The target is a DUF4440 domain-containing protein from Hyphomicrobiales.

Target sequence: MRYFLASFCFIALVIGAGEPAGAQTAQASIEANNADFVDKFAAKDAKGLAQHYTEDAVAFPPNENRVAGRESVQKMWQSWIDAGLTDLTLKAAQVEESGNLAYEEGTYSIKIPGKDGKTSEEIGKYIVVWKKGDDGEWRLHRDIWNTNPAK

Starting nanobody, numbered sequentially rather than by an antibody scheme: QVQLVESVGGLVQPGDSLRLSCAASGPDLSFYNFAWFRQVPGKEREFVSHISSDGRTKYADSVEGRFTISRDSAKRTVYLQMNTLAPEDTAAYYCAAAPFGFIFSDDNDGGVSWGQGTLVTVSS

A model of the two together, with the target as the first chain:
Amino acid sequence: MRYFLASFCFIALVIGAGEPAGAQTAQASIEANNADFVDKFAAKDAKGLAQHYTEDAVAFPPNENRVAGRESVQKMWQSWIDAGLTDLTLKAAQVEESGNLAYEEGTYSIKIPGKDGKTSEEIGKYIVVWKKGDDGEWRLHRDIWNTNPAK
Amino acid sequence: QVQLVESVGGLVQPGDSLRLSCAASGPDLSFYNFAWFRQVPGKEREFVSHISSDGRTKYADSVEGRFTISRDSAKRTVYLQMNTLAPEDTAAYYCAAAPFGFIFSDDNDGGVSWGQGTLVTVSS
Repeated sequence: MRYFLASFCFIALVIGAGEPAGAQTAQASIEANNADFVDKFAAKDAKGLAQHYTEDAVAFPPNENRVAGRESVQKMWQSWIDAGLTDLTLKAAQVEESGNLAYEEGTYSIKIPGKDGKTSEEIGKYIVVWKKGDDGEWRLHRDIWNTNPAK
Repeated sequence: QVQLVESVGGLVQPGDSLRLSCAASGPDLSFYNFAWFRQVPGKEREFVSHISSDGRTKYADSVEGRFTISRDSAKRTVYLQMNTLAPEDTAAYYCAAAPFGFIFSDDNDGGVSWGQGTLVTVSS
């Protein structure tokens, strides 16, 4: 009777600890945050918009001084809501993640009320630095944008 | 929606002073910029002065050194102090308000609120 010496071939079982489905990329989280941000704007919820920012966030609006802190960012968004801006859209084009930071390059559009119920459309582009907090939530940490030329 | 009401203007002599006020109503004016414009009948409205939400000011060359814009956030009021008035300062004066990011322009009236205007006459 011949017994073969079993060569222990260590099958390195690559336990594909696959990324948990649907929640793990910064891009997916950022896109979900942007969708909720648009919903909050449509609801005229400046407080809800501000909760998407970090507590020490800074916004850099075109032709204005920087706006520092979540409370001031909330007031900034409230002023645009009160002015009757509507139909915010956000479209992420590129997202790159490094640890607890990510940057997003994207485009936006928004409608601005004018005389006699007519509206105009502003289209522009942005860079956002996102920060992942200790609670695991991605928030806007630095937010800069400017407009495209008017059509 | 911000609503603006200018004070009553007046008839004055050359060299006189006059102070205009503009009462602003609305939920929160912390992120609003204010301006004064003026218009002579038959001419285009012209810029006079601007005050940003952080208190920075700008003046038209024709009024710099004679006019002073200021704001009082507690009273929700914007002021135009007009000194050394001359006949060429005769116009209807308009208060304007716009939120952050809006430029005051006759060509872009989106998001800008205007007062009804008040007449200032400097006798010739």

All structures and binding effects described here are computed predictions, not laboratory measurements.

What happens when the binder takes D28→I in CDR1 and D109→R in CDR3?

Prediction: Affinity falls. I28 gains packing against target K75 and Q78, but binder P27 loses target D82, and R109 has no steady contact where the aspartate rested on target K115. Arginine may be repelled by that lysine, though either replacement could be responsible.

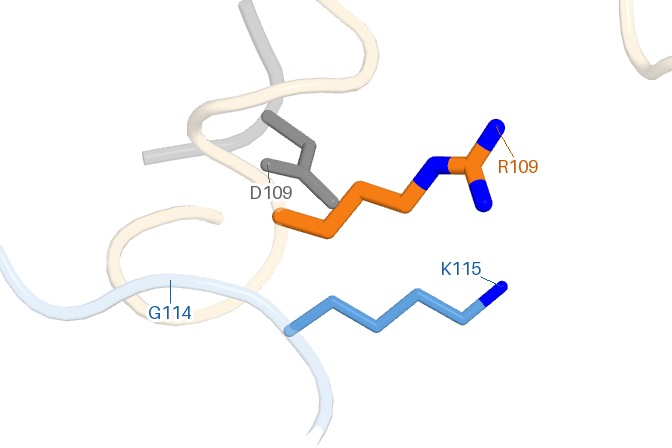
Binder D109→R near target G114 and K115, with the old side chain gray, the new one orange and target residues blue. The close-ups each come from a single predicted structure, whose polar contacts are dashed; the text follows the consensus of the predictions, so the two can differ.

How does the binder respond to G110→Y in CDR3?

Prediction: Affinity rises. The glycine only grazes target I112, P113 and G114, whereas tyrosine lies against I112, G114, K118, T119 and S120. A broad ring probably fills space along these strands that glycine, with no side chain, leaves empty. Binder D28 also gains a salt bridge to target K75. This variant becomes the parent sequence.

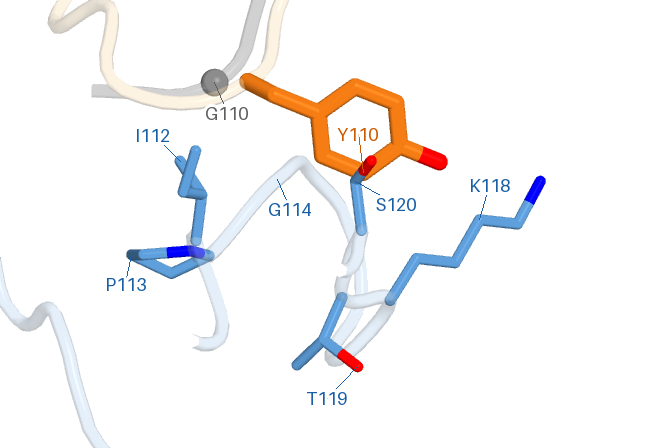
Binder G110→Y beside target I112, P113, G114 and K118 to S120.

What do leucines do in CDR1 and CDR3, with Y32→L and Y110→L?

Prediction: The pair brings a loss in predicted affinity. Binder Y32 packs against target S79 and hydrogen-bonds to its backbone, while leucine hardly reaches it. L110 keeps target I112 and S120 but gives up G114, K118 and T119. Hydrophobicity alone seems a poor substitute for tyrosine's reach, at one site or both.

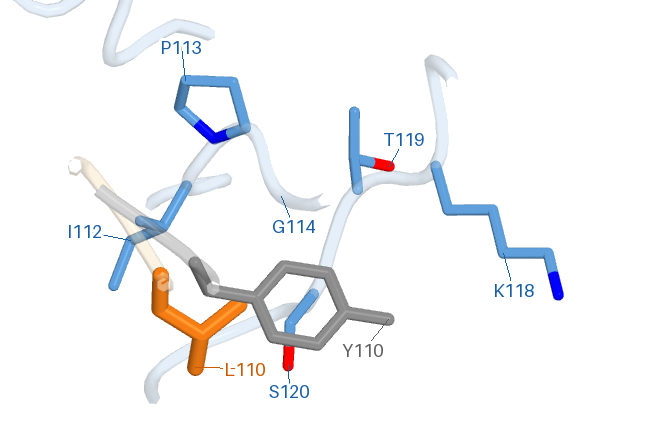
Binder Y110→L with target I112, P113, G114 and K118 to S120.

Suppose the binder trades R56→F in CDR2 and F100→K in CDR3?

Prediction: Modelled affinity drops. The salt bridge to target E64 passes from binder R56 to K100, and F56 merely brushes target N65. K100 retains packing with target E64 and V67 and the backbone hydrogen bond to W80, but loses the ring's contacts with P61 and M76. The variant thus appears to give up nonpolar packing just to relocate a charge pair.

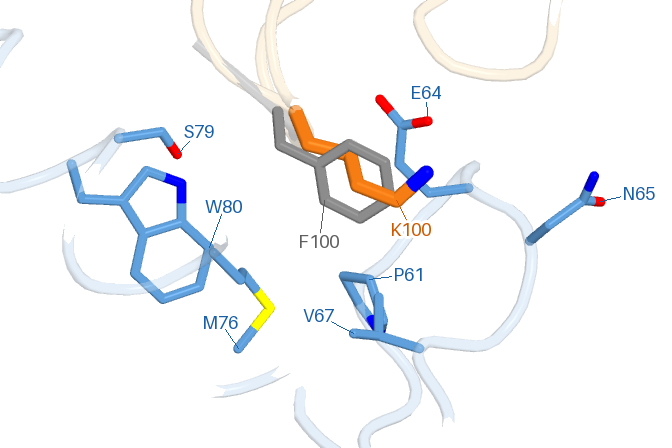
Binder F100→K among target P61, E64, V67, M76 and W80.

What comes of F100→I and D106→P, both in the binder's CDR3?

Prediction: This is a predicted gain. I100 packs against target E64 and M76 and keeps the backbone hydrogen bond to W80, but leaves P61 and V67. The salt bridges from binder D28 to target K75 and binder D109 to target K115 also disappear, so the contacts do not explain the result. Position 106 has no steady target contact before or after. Proline might stiffen the loop, or isoleucine might fit more comfortably. Both replacements enter the parent sequence.

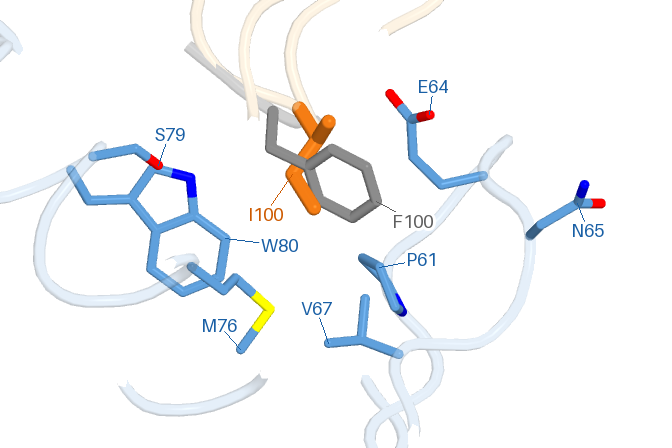
Binder F100→I among target P61, E64, V67, M76 and W80.

What is the effect of removing a CDR3 charge with D109→N?

Prediction: Affinity is essentially unchanged. Binder D109 now packs against target K115 and hydrogen-bonds to its backbone. The similarly shaped asparagine keeps the packing without the bond, which suggests that neither that bond nor the negative charge is essential. The parent sequence keeps D109.

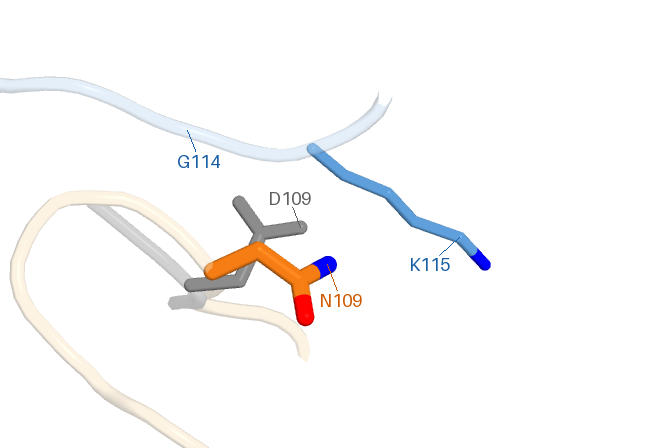
Binder D109→N next to target G114 and K115.

How does the binder fare with R56→H in CDR2 and Y110→N in CDR3?

Prediction: Computed affinity declines. In the current parent sequence, R56 only skims target E64 and N65, and histidine makes no steady contact. N110 exchanges tyrosine's broad packing for a hydrogen bond to target S120. That lost surface is the likelier cause, although the two replacements are not separated.

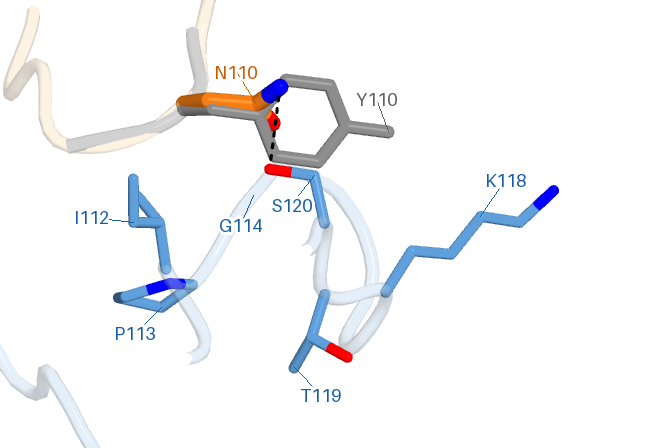
Binder Y110→N alongside target I112, G114 and K118 to S120.

What if D54→L in the binder's CDR2 accompanies a return to phenylalanine, I100→F?

Prediction: A loss of affinity is expected. L54 cannot make the aspartate's hydrogen bond to target N65, and F100 packs against target V67 in place of M76. New contacts, from binder Y32 to the backbone of target A83 and from binder I103 to target N63, apparently do not compensate. P106 remains here, but with position 54 also changed, the variant cannot show which replacement produced the earlier predicted gain.

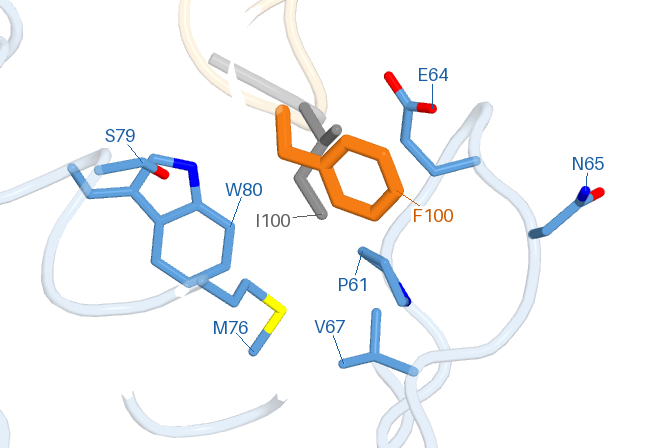
Binder I100→F with target E64, V67, M76 and W80.

Where do N33→D in CDR1 and Y110→H in CDR3 leave the binder?

Prediction: Affinity falls sharply. Binder N33 hydrogen-bonds to target E64, whereas aspartate puts a negative charge next to that negative glutamate. H110 preserves much of the ring packing, touching target I112, P113, G114, T119 and S120, though not K118. Repulsion at position 33 is therefore the more plausible culprit, but histidine may contribute.

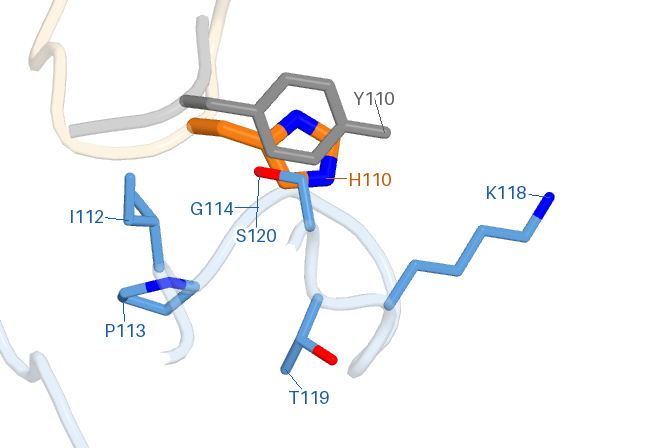
Binder Y110→H against target I112, P113, G114, T119 and S120.

What follows from shortening two binder side chains, N33→S in CDR1 and D54→G in CDR2?

Prediction: The result is a predicted loss. The hydrogen bonds to target E64 and N65 both vanish, while binder Q1 gains a backbone hydrogen bond with target D82. Serine is polar but presumably too short, and glycine has no side chain to offer. This target loop seems to call for reach as well as polarity.

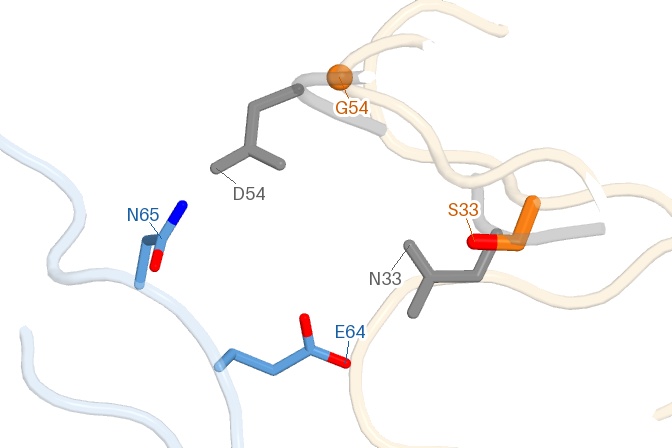
Binder N33→S and D54→G facing target E64 and N65.

How do I103→S and G111→I play out in the binder's CDR3?

Prediction: Modelled affinity goes down. Position 103 loses only a glancing contact with target N63. I111 packs against target I112 and P113, but glycine's backbone-to-backbone hydrogen bond with P113 is gone. Nearby, binder D109 loses target K115, and binder Y110 shifts from target K118 and T119 to K115. Binder D28 and D54 gain contacts with target K75 and N65, respectively. A branched side chain at 111 may unsettle a loop conformation that glycine allows.

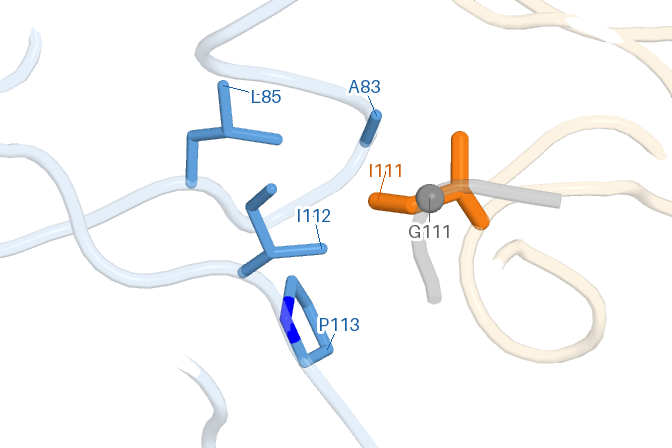
Binder G111→I near target A83, L85, I112 and P113.

What does P99→R do on its own in the binder's CDR3?

Prediction: Affinity suffers a large predicted loss. Proline nestles against target S79, W80 and A83, and with arginine the binder can no longer be placed reliably, so its new contacts are unknown. A long, charged side chain probably suits this largely nonpolar spot poorly, and the loop may also miss proline's rigidity.

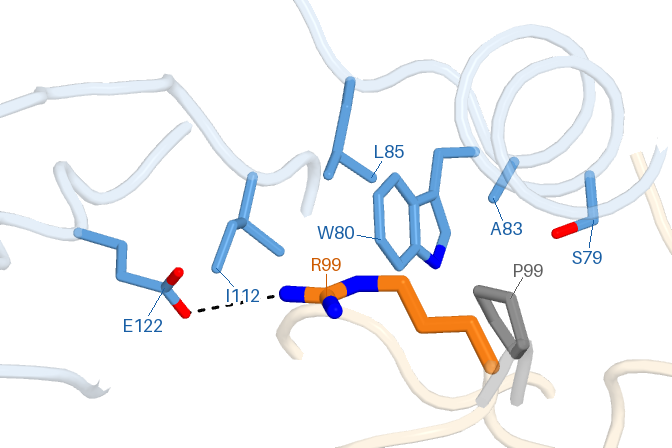
Binder P99→R with target S79, W80, A83, L85 and I112.

And if the binder's acid at 109 grows longer, with D109→E?

Prediction: Affinity holds about level. Glutamate gives up the packing and backbone hydrogen bond at target K115 for faint contacts with P113, G114, K115 and K118. Binder Q1 also gains a backbone hydrogen bond with target D82. As with asparagine, the exact contacts at 109 seem to matter little. The parent sequence stays as it is.

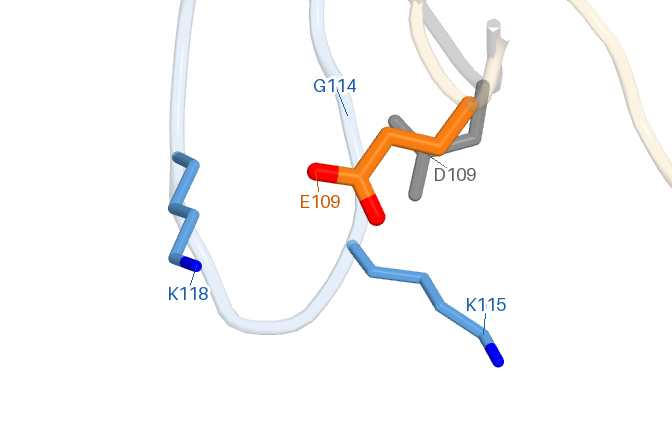
Binder D109→E beside target G114, K115 and K118.

How does the binder take F31→I together with Y32→K in CDR1?

Prediction: Computed affinity drops steeply. Binder F31 spans target V67, S72, K75 and M76, but isoleucine finds no steady contact, and K32 scarcely meets target S79. Binder I103 picks up target N63, apparently to little benefit. The adjacent aromatic rings look like an anchor on this helix, though their individual shares are unresolved.

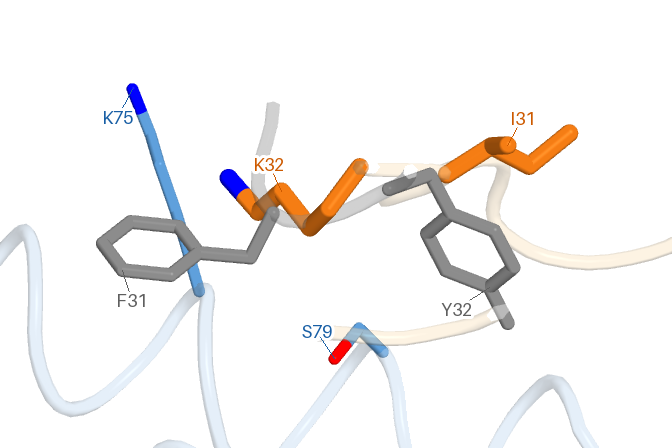
Binder F31→I and Y32→K near target K75 and S79, with the old binder laid onto the new pose.

What results from F31→Q in the binder's CDR1 and I100→D in its CDR3?

Prediction: Expected affinity falls a long way. The variant's position on the target is too uncertain to assign contacts. In the parent sequence, both residues press against target M76, and I100 also meets target E64. Polar replacements would strip away that hydrophobic cover, and aspartate could repel E64, but both explanations are inferences from the earlier pose.

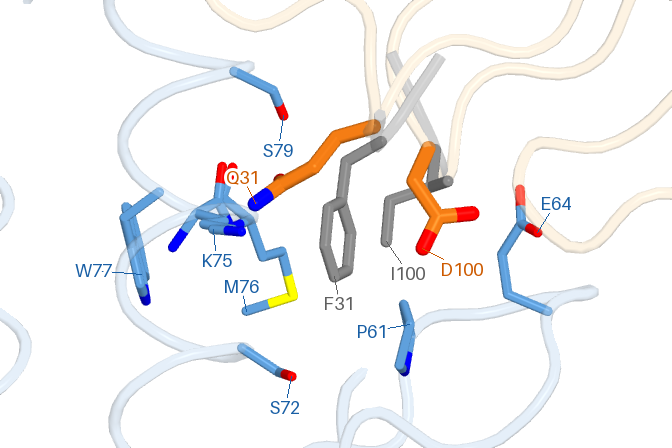
Binder I100→D and F31→Q near target E64, S72, K75 and M76, with the variant laid onto the parent sequence's pose.

The best design overall carries G110→Y, F100→I and D106→P. It has a confidently modelled interface and a large predicted gain in affinity over the starting nanobody.

Final sequence: QVQLVESVGGLVQPGDSLRLSCAASGPDLSFYNFAWFRQVPGKEREFVSHISSDGRTKYADSVEGRFTISRDSAKRTVYLQMNTLAPEDTAAYYCAAAPIGFIFSPDNDYGVSWGQGTLVTVSS

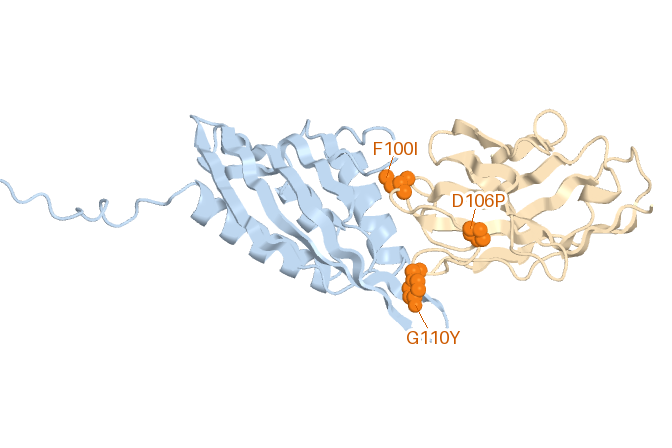
The whole final complex, with the target pale blue, the binder pale orange and side chains that differ from the start as orange spheres.

Against this target, the predictions favor ring-shaped and hydrophobic side chains along the helix from S72 to A83: aromatic residues at binder 31 and 32, proline at 99, and isoleucine at 100, supported only in combination with proline at 106. On the target's strands, they favor tyrosine at binder 110, the only replacement with a predicted gain by itself. It works alongside binder F102, which packs on target L85 and I112 and is never varied, and G111, whose backbone pairs with target P113.

At the target's E64 and N65, the predictions favor hydrogen-bonding partners of sufficient length, binder N33 and D54, with the backbone of G101 also bonding to E64. Binder 109 accepts aspartate, asparagine or glutamate. The clearest thing to avoid is arginine at binder 99. Paired replacements also caution against an acid at 33, charge at 100, arginine at 109, bulk at 111, and giving up the aromatic side chains at 31, 32 or 110.